The target is a HEPN domain-containing protein from Mycobacteroides.

Target sequence: MLDKGYLGRVTGGAADGRYRVAEARQRIDSAEKLLKTDPVGAFEMAYGGVRQAVTALLLQQGLRPKSEGGHIAIVEAARAQFGDRFDFFNAMRRTRNRLEYPDAAGDLTVEGSDAAAAIAYAKQTVTAVDKLIPNLGMWQ

Starting minibinder sequence: QSSSSVSVEEVEDVASVVLGEYLDFLEELEEEGEEELSEEEEEELELYSSVLEQMFEFVLENQ

A model of the two together, with the target as the first chain:
Amino acid sequence: MLDKGYLGRVTGGAADGRYRVAEARQRIDSAEKLLKTDPVGAFEMAYGGVRQAVTALLLQQGLRPKSEGGHIAIVEAARAQFGDRFDFFNAMRRTRNRLEYPDAAGDLTVEGSDAAAAIAYAKQTVTAVDKLIPNLGMWQ
Amino acid sequence: QSSSSVSVEEVEDVASVVLGEYLDFLEELEEEGEEELSEEEEEELELYSSVLEQMFEFVLENQ
Repeated sequence: MLDKGYLGRVTGGAADGRYRVAEARQRIDSAEKLLKTDPVGAFEMAYGGVRQAVTALLLQQGLRPKSEGGHIAIVEAARAQFGDRFDFFNAMRRTRNRLEYPDAAGDLTVEGSDAAAAIAYAKQTVTAVDKLIPNLGMWQ
Repeated sequence: QSSSSVSVEEVEDVASVVLGEYLDFLEELEEEGEEELSEEEEEELELYSSVLEQMFEFVLENQ
């Protein structure tokens, strides 16, 4: 049951973010266990894990006053600044979209090397999220 | 100012995921065909923008 305010109701932000990051790590651990037998499942869990960690960061940040006229400019600036790193993640994002909404072709596969790369990316990025969340030491 | 233990590459990876969330959200709004954003939708867009701006500042200061 969804409540309005999940994003705005993070009391003590760091504590809630801590639990969400811990769940992200569990998903990535599960992805490693699946890698050899189910690369598609491993990919999906790694992708889900990194999104969970980043969501925890977003909730930690809270709300800021409106930024007029910046939203579209930010997309173009991000693509220019982050280059190949965004292209790598965006390819993962497109793969997730196809897996989540398979069409009649249903033949999209994820190779073991791609799933392994997604896991490595997710591990690195979850570690980065931990470094960026205030009060990281409170939950470790 | 960002954590001194975070590398530029690490911040770029986090920012890439935030941008992906933002793009997903924009696609949802487009599919809805909304002419006006709800207060919650505006807050979510502002959150993505705010986080990306902070990450841009970090990357620029540390390149």

All structures and effects described here come from computational prediction and may not reflect real binding.

When introduced into this binder, p.Leu23Tyr + p.Leu52Arg is predicted to impair binding severely. In the parent, Leu23 of the first helix rests against target Phe86 and Arg93, and Leu52 of the second against target Ile74. The mutant cannot be placed on the target with confidence. Bulkier, more polar side chains may fit these sites poorly, though either mutation could be responsible.

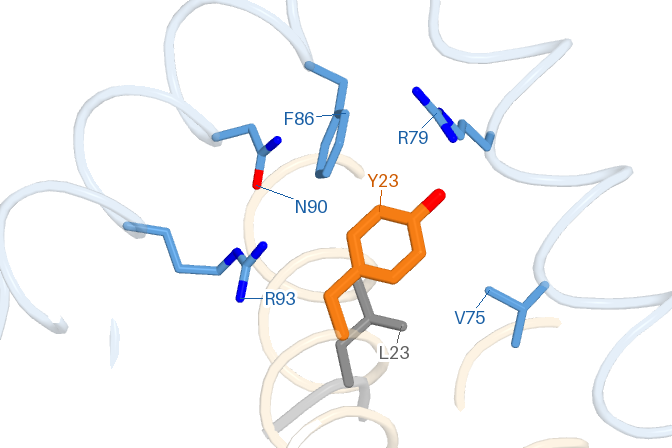
Binder p.Leu23Tyr near target Phe86 and Arg93, with the old side chain gray, the new one orange and target residues blue. Dashes in these pictures mark polar contacts in a single prediction; the discussion ignores those that don't recur across predictions.

With p.Asp13Asn + p.Asp24Arg + p.Glu42Val in place, predicted binding is weaker than for the parent. Asn13 stays against target Tyr121 but gives up the salt bridge to target Arg85. Asp24 pairs with target Arg93 and Arg96, whereas Arg24 brings a positive charge near target Arg51. Position 42 makes no lasting contact in either form. Removing acids from an arginine-rich surface is the likely cost.

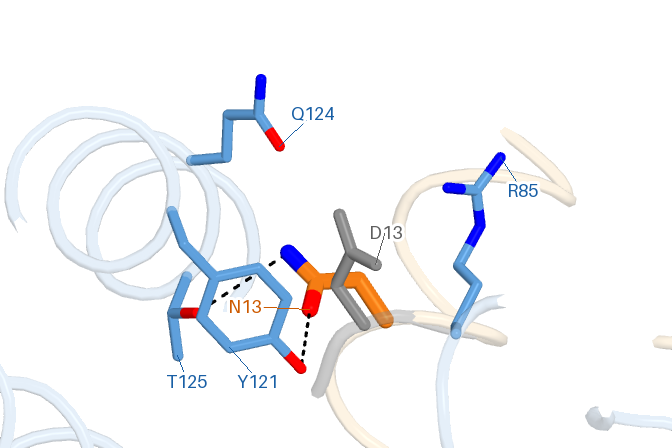
Binder p.Asp13Asn with target Arg85, Tyr121 and Thr125.

The p.Ser3Phe mutant shows essentially unchanged predicted binding. Neither side chain, in the binder's N-terminal loop, holds a steady contact with the target, so the added hydrophobic surface apparently goes unused.

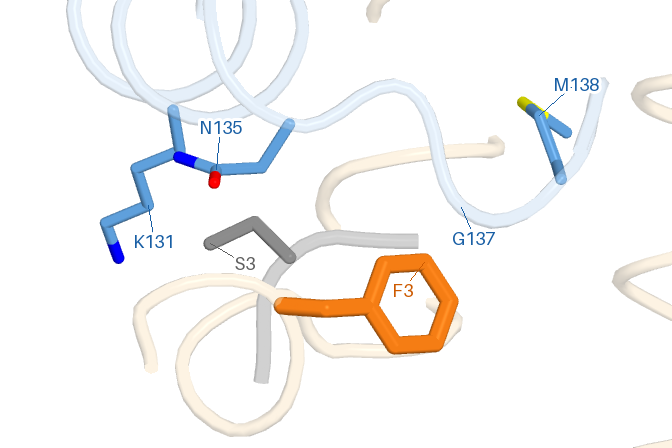
Binder p.Ser3Phe with target Lys131, Asn135 and Met138.

The p.Glu41Gln mutant is modelled to bind about as well as the parent. This second-helix position engages the target neither as an acid nor as an amide.

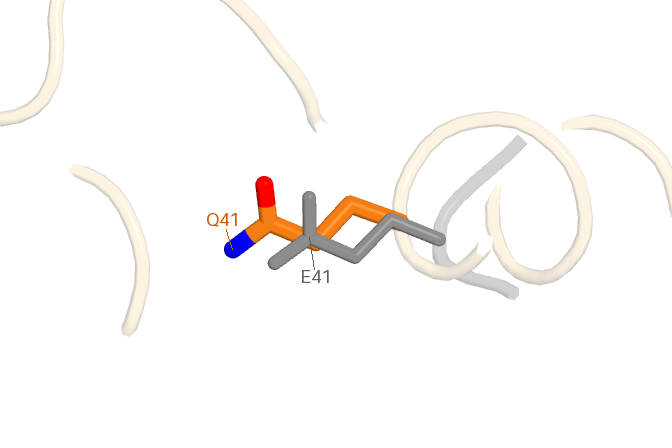
Binder p.Glu41Gln, with no target residue close enough to be drawn.

With p.Leu47Glu + p.Ser50Gly, the binder is expected to bind about as tightly. Leu47 packs against target Leu58, while Glu47 only grazes Leu58 and Leu59. Gly50 brushes target Pro65, where the serine has no steady partner. The packing at position 47 seems dispensable, although a new hydrogen bond from binder Asp24 to target Asn97 may compensate.

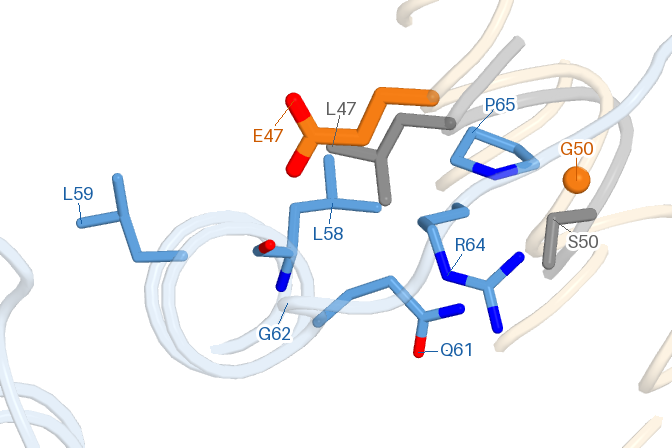
Binder p.Leu47Glu + p.Ser50Gly with target Leu58, Leu59 and Pro65.

If the binder is edited by p.Glu10Asn + p.Val17Ser, it is predicted to bind far less strongly. In the parent, Glu10 lies against target Ala128 and forms a salt bridge with Lys131, and Val17 sits among target Val54, Phe89 and Tyr121. The mutant has no reliable bound arrangement. A hydroxyl may be costly in the hydrophobic site around position 17, but the two mutations are not separated.

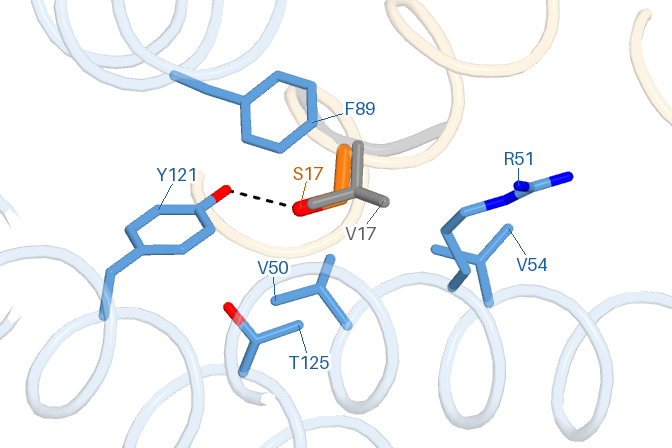
Binder p.Val17Ser among target Val54, Phe89 and Tyr121.

Introducing p.Glu27Ala + p.Glu53Arg has no appreciable effect on predicted binding. Ala27 loses the salt bridge to target Arg93. Arg53 drops the hydrogen bond to target Ser67 but still leans on Ile74, as either long side chain can. Neither polar contact appears essential.

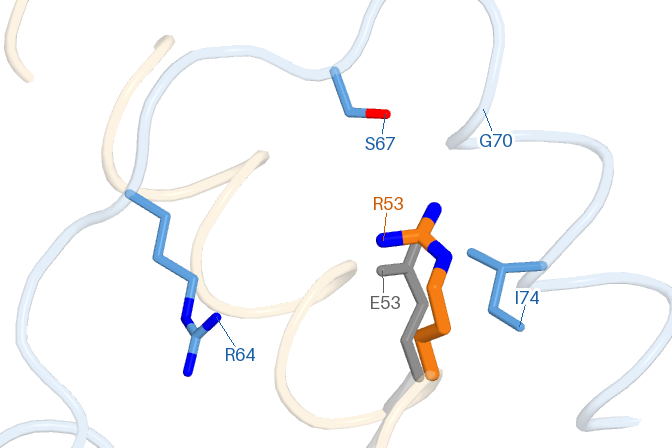
Binder p.Glu53Arg with target Ser67 and Ile74.

With p.Leu47Met + p.Tyr48Ile in place, computed binding is about the same as for the parent. Both original residues pack against target Leu58. Met47 keeps that contact and also reaches target Leu7 and Gly62, while Ile48 makes only glancing contact with Leu7 and Leu58. Gain and loss may cancel, and the starting design remains the parent.

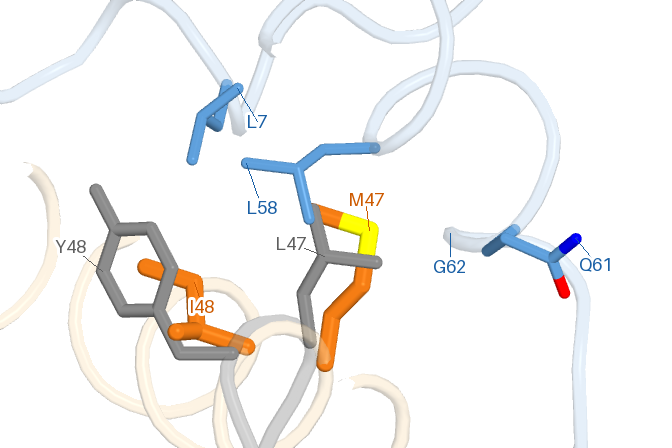
Binder p.Leu47Met + p.Tyr48Ile with target Leu7, Leu58 and Gly62.

The p.Glu12Lys + p.Glu21Asp + p.Glu46Asn mutant shows better predicted binding and becomes the parent. Lys12 still lies against target Phe82 and Arg85, and Asn46 against target Lys66. The shorter Asp21 keeps the salt bridge to target Arg51, whose packing partner is now binder Val17. Binder Glu32 and Glu34 gain salt bridges to target Lys4. These additions may help, but no single mutation can be credited, and charge alone would not favor a lysine beside Arg85.

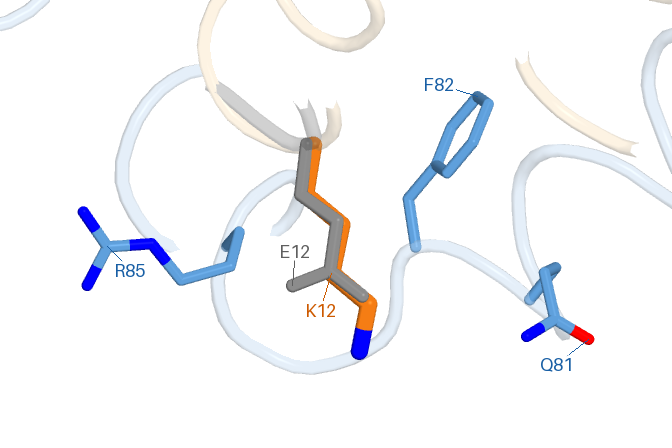
Binder p.Glu12Lys with target Phe82 and Arg85.

The p.Tyr22Met + p.Glu34Gln mutant is predicted to bind the target better, and both mutations are carried forward. Met22 preserves the packing against target His71 and Val75 without the tyrosine's hydrogen bond to His71, which instead bonds to binder Glu42 and Ser49. Gln34, in the connecting loop, has no steady contact, and the salt bridges to target Lys4 disappear. The flexible methionine may let both helices settle around His71, though its effect is not isolated.

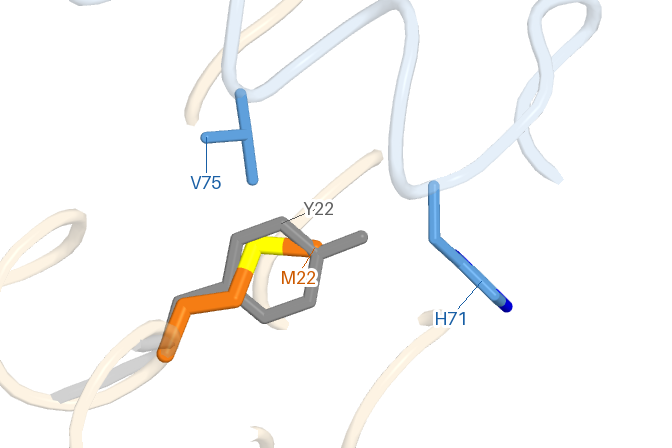
Binder p.Tyr22Met with target His71 and Val75.

With p.Glu44Ile, the binder is expected to bind about as tightly as the parent. Position 44 trades target Leu7 for Leu2, and binder Glu40 and Glu41 pick up contacts nearby. Rearranging contacts along the target's N-terminus seems to offer little.

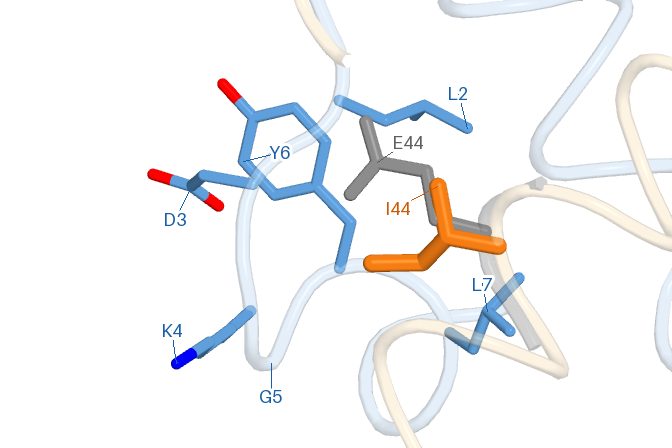
Binder p.Glu44Ile with target Leu2, Lys4 and Leu7.

If the binder is edited by p.Ala15Gly, it is predicted to bind more strongly, and this mutant becomes the parent. Ala15 presses on target Phe82, which Gly15 scarcely touches. In the second helix, Leu52 gains target Ala78, and Leu60 replaces Val59 against target Gln81. Glycine usually destabilizes a helix, but here removing a methyl group may let the neighboring helix seat more closely.

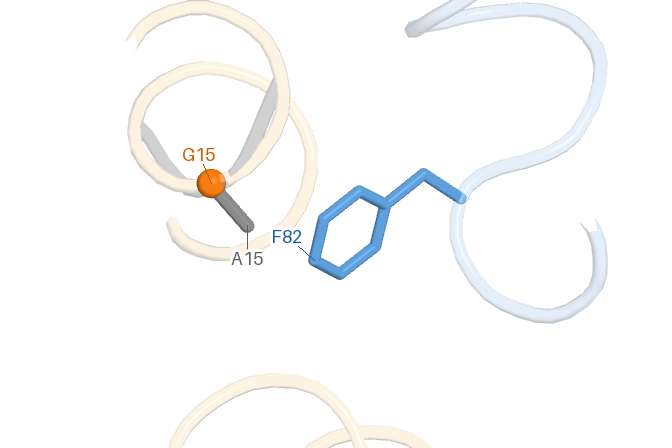
Binder p.Ala15Gly beside target Phe82.

When introduced into this parent, p.Glu10Trp + p.Glu27Val leaves predicted binding much as it is. Trp10 still covers target Ala128 and Lys131 but cannot form the salt bridge, and Val27 loses the one to target Arg93. Both ion pairs look expendable, which casts more suspicion on Ser17 in the earlier p.Glu10Asn + p.Val17Ser mutant.

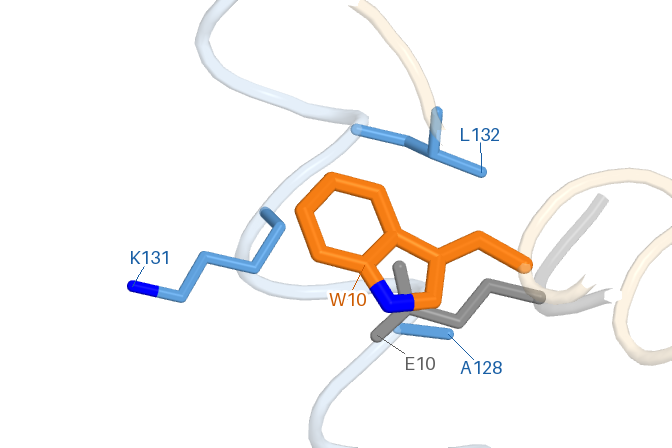
Binder p.Glu10Trp with target Ala128, Lys131 and Leu132.

With p.Val17His + p.Met22Leu + p.Asn46Ile in place, modelled binding is weaker than for the parent. His17 keeps most of the valine's neighbors, reaches target Tyr47 and Val50, and hydrogen-bonds to Tyr121. Leu22 retains target Val75 but loses His71, and Ile46 shifts from target Lys66 to Pro65. A polar ring in a hydrophobic site and the lost His71 contact are both plausible causes.

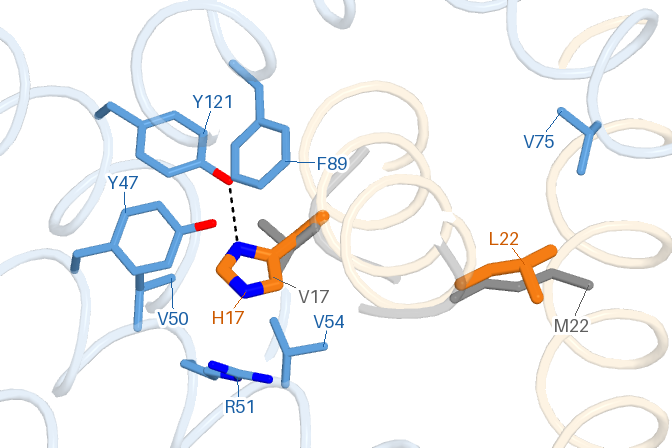
Binder p.Val17His + p.Met22Leu with target Tyr47, Val54, Val75, Phe89 and Tyr121.

The p.Val17Ala + p.Leu60Ile mutant shows roughly unchanged predicted binding. Ala17 keeps only target Phe89 from the valine's site, and Ile60 meets target Gln81 as the leucine does. Set beside the serine and histidine mutants, this suggests that nonpolar character matters more at position 17 than filling the site.

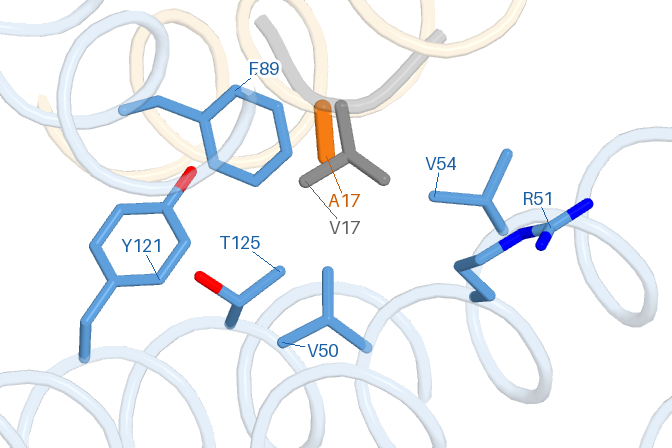
Binder p.Val17Ala with target Val54, Phe89 and Tyr121.

The p.Asp24His + p.Val51Ile mutant is predicted to bind the target far worse. His24 loses the aspartate's salt bridge to target Arg93 and its hydrogen bond to Asn97, and neighboring binder Leu23 also leaves Arg93. Ile51 keeps the valine's contacts with target Leu58 and Gln61. The lost acid is the likelier cause, in keeping with the Arg24 mutant, although crowding by Ile51 cannot be excluded.

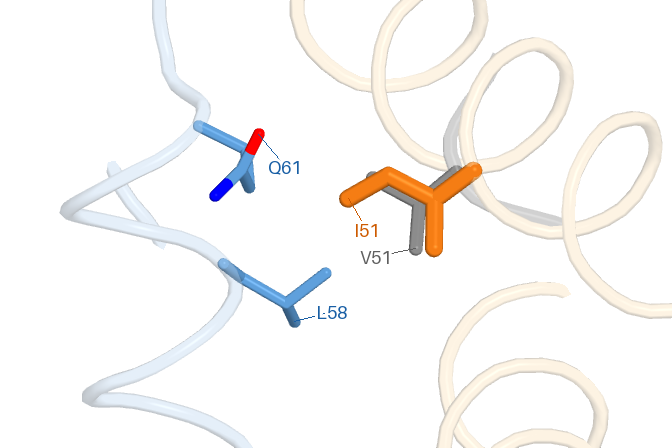
Binder p.Val51Ile with target Leu58 and Gln61.

The best design overall carries p.Glu12Lys + p.Ala15Gly + p.Glu21Asp + p.Tyr22Met + p.Glu34Gln + p.Glu46Asn. Its interface is modelled with confidence, and it is predicted to bind far better than the starting design.

Final sequence: QSSSSVSVEEVKDVGSVVLGDMLDFLEELEEEGQEELSEEEEEELNLYSSVLEQMFEFVLENQ

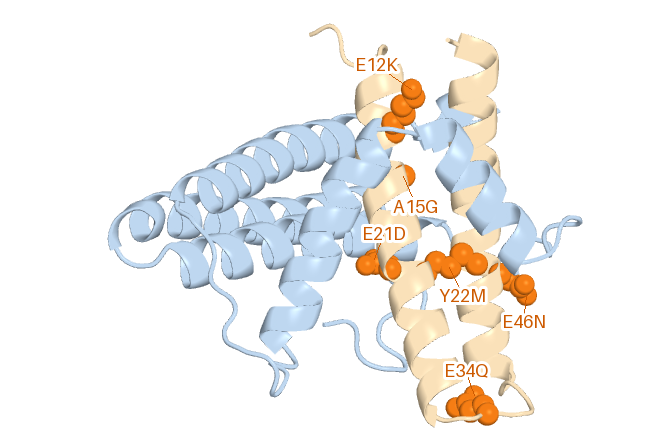
The final complex, with the target pale blue, the binder pale orange and side chains that differ from the start as orange spheres.

The predictions favor two helices that cover the target's hydrophobic surface and offer acids to its arginines. On the binder's first helix, Val14, Val17, Val18, Leu19 and Leu23 supply aliphatic packing against target residues including Val54, Leu58, Val75, Phe86, Phe89 and Leu132, while Met22 meets His71. On the second, Val51, Leu52 and Phe56 cover target Leu58, Ile74, Ala78 and Phe82. Position 17 appears to need a small nonpolar residue, and position 15, beside target Phe82, does better with glycine than alanine.

Binder Asp13, Asp21 and Asp24 pair with target Arg85, Arg51 and Arg93, respectively, with the strongest case for keeping Asp24. The acids at binder positions 10 and 27 seem optional, and positions 3, 41, 44 and 47 tolerate change. Although the evidence comes from combined mutations, the predictions argue against polar residues at 17, loss of the acid at 24, and bulkier, more polar replacements for the leucines at 23 and 52.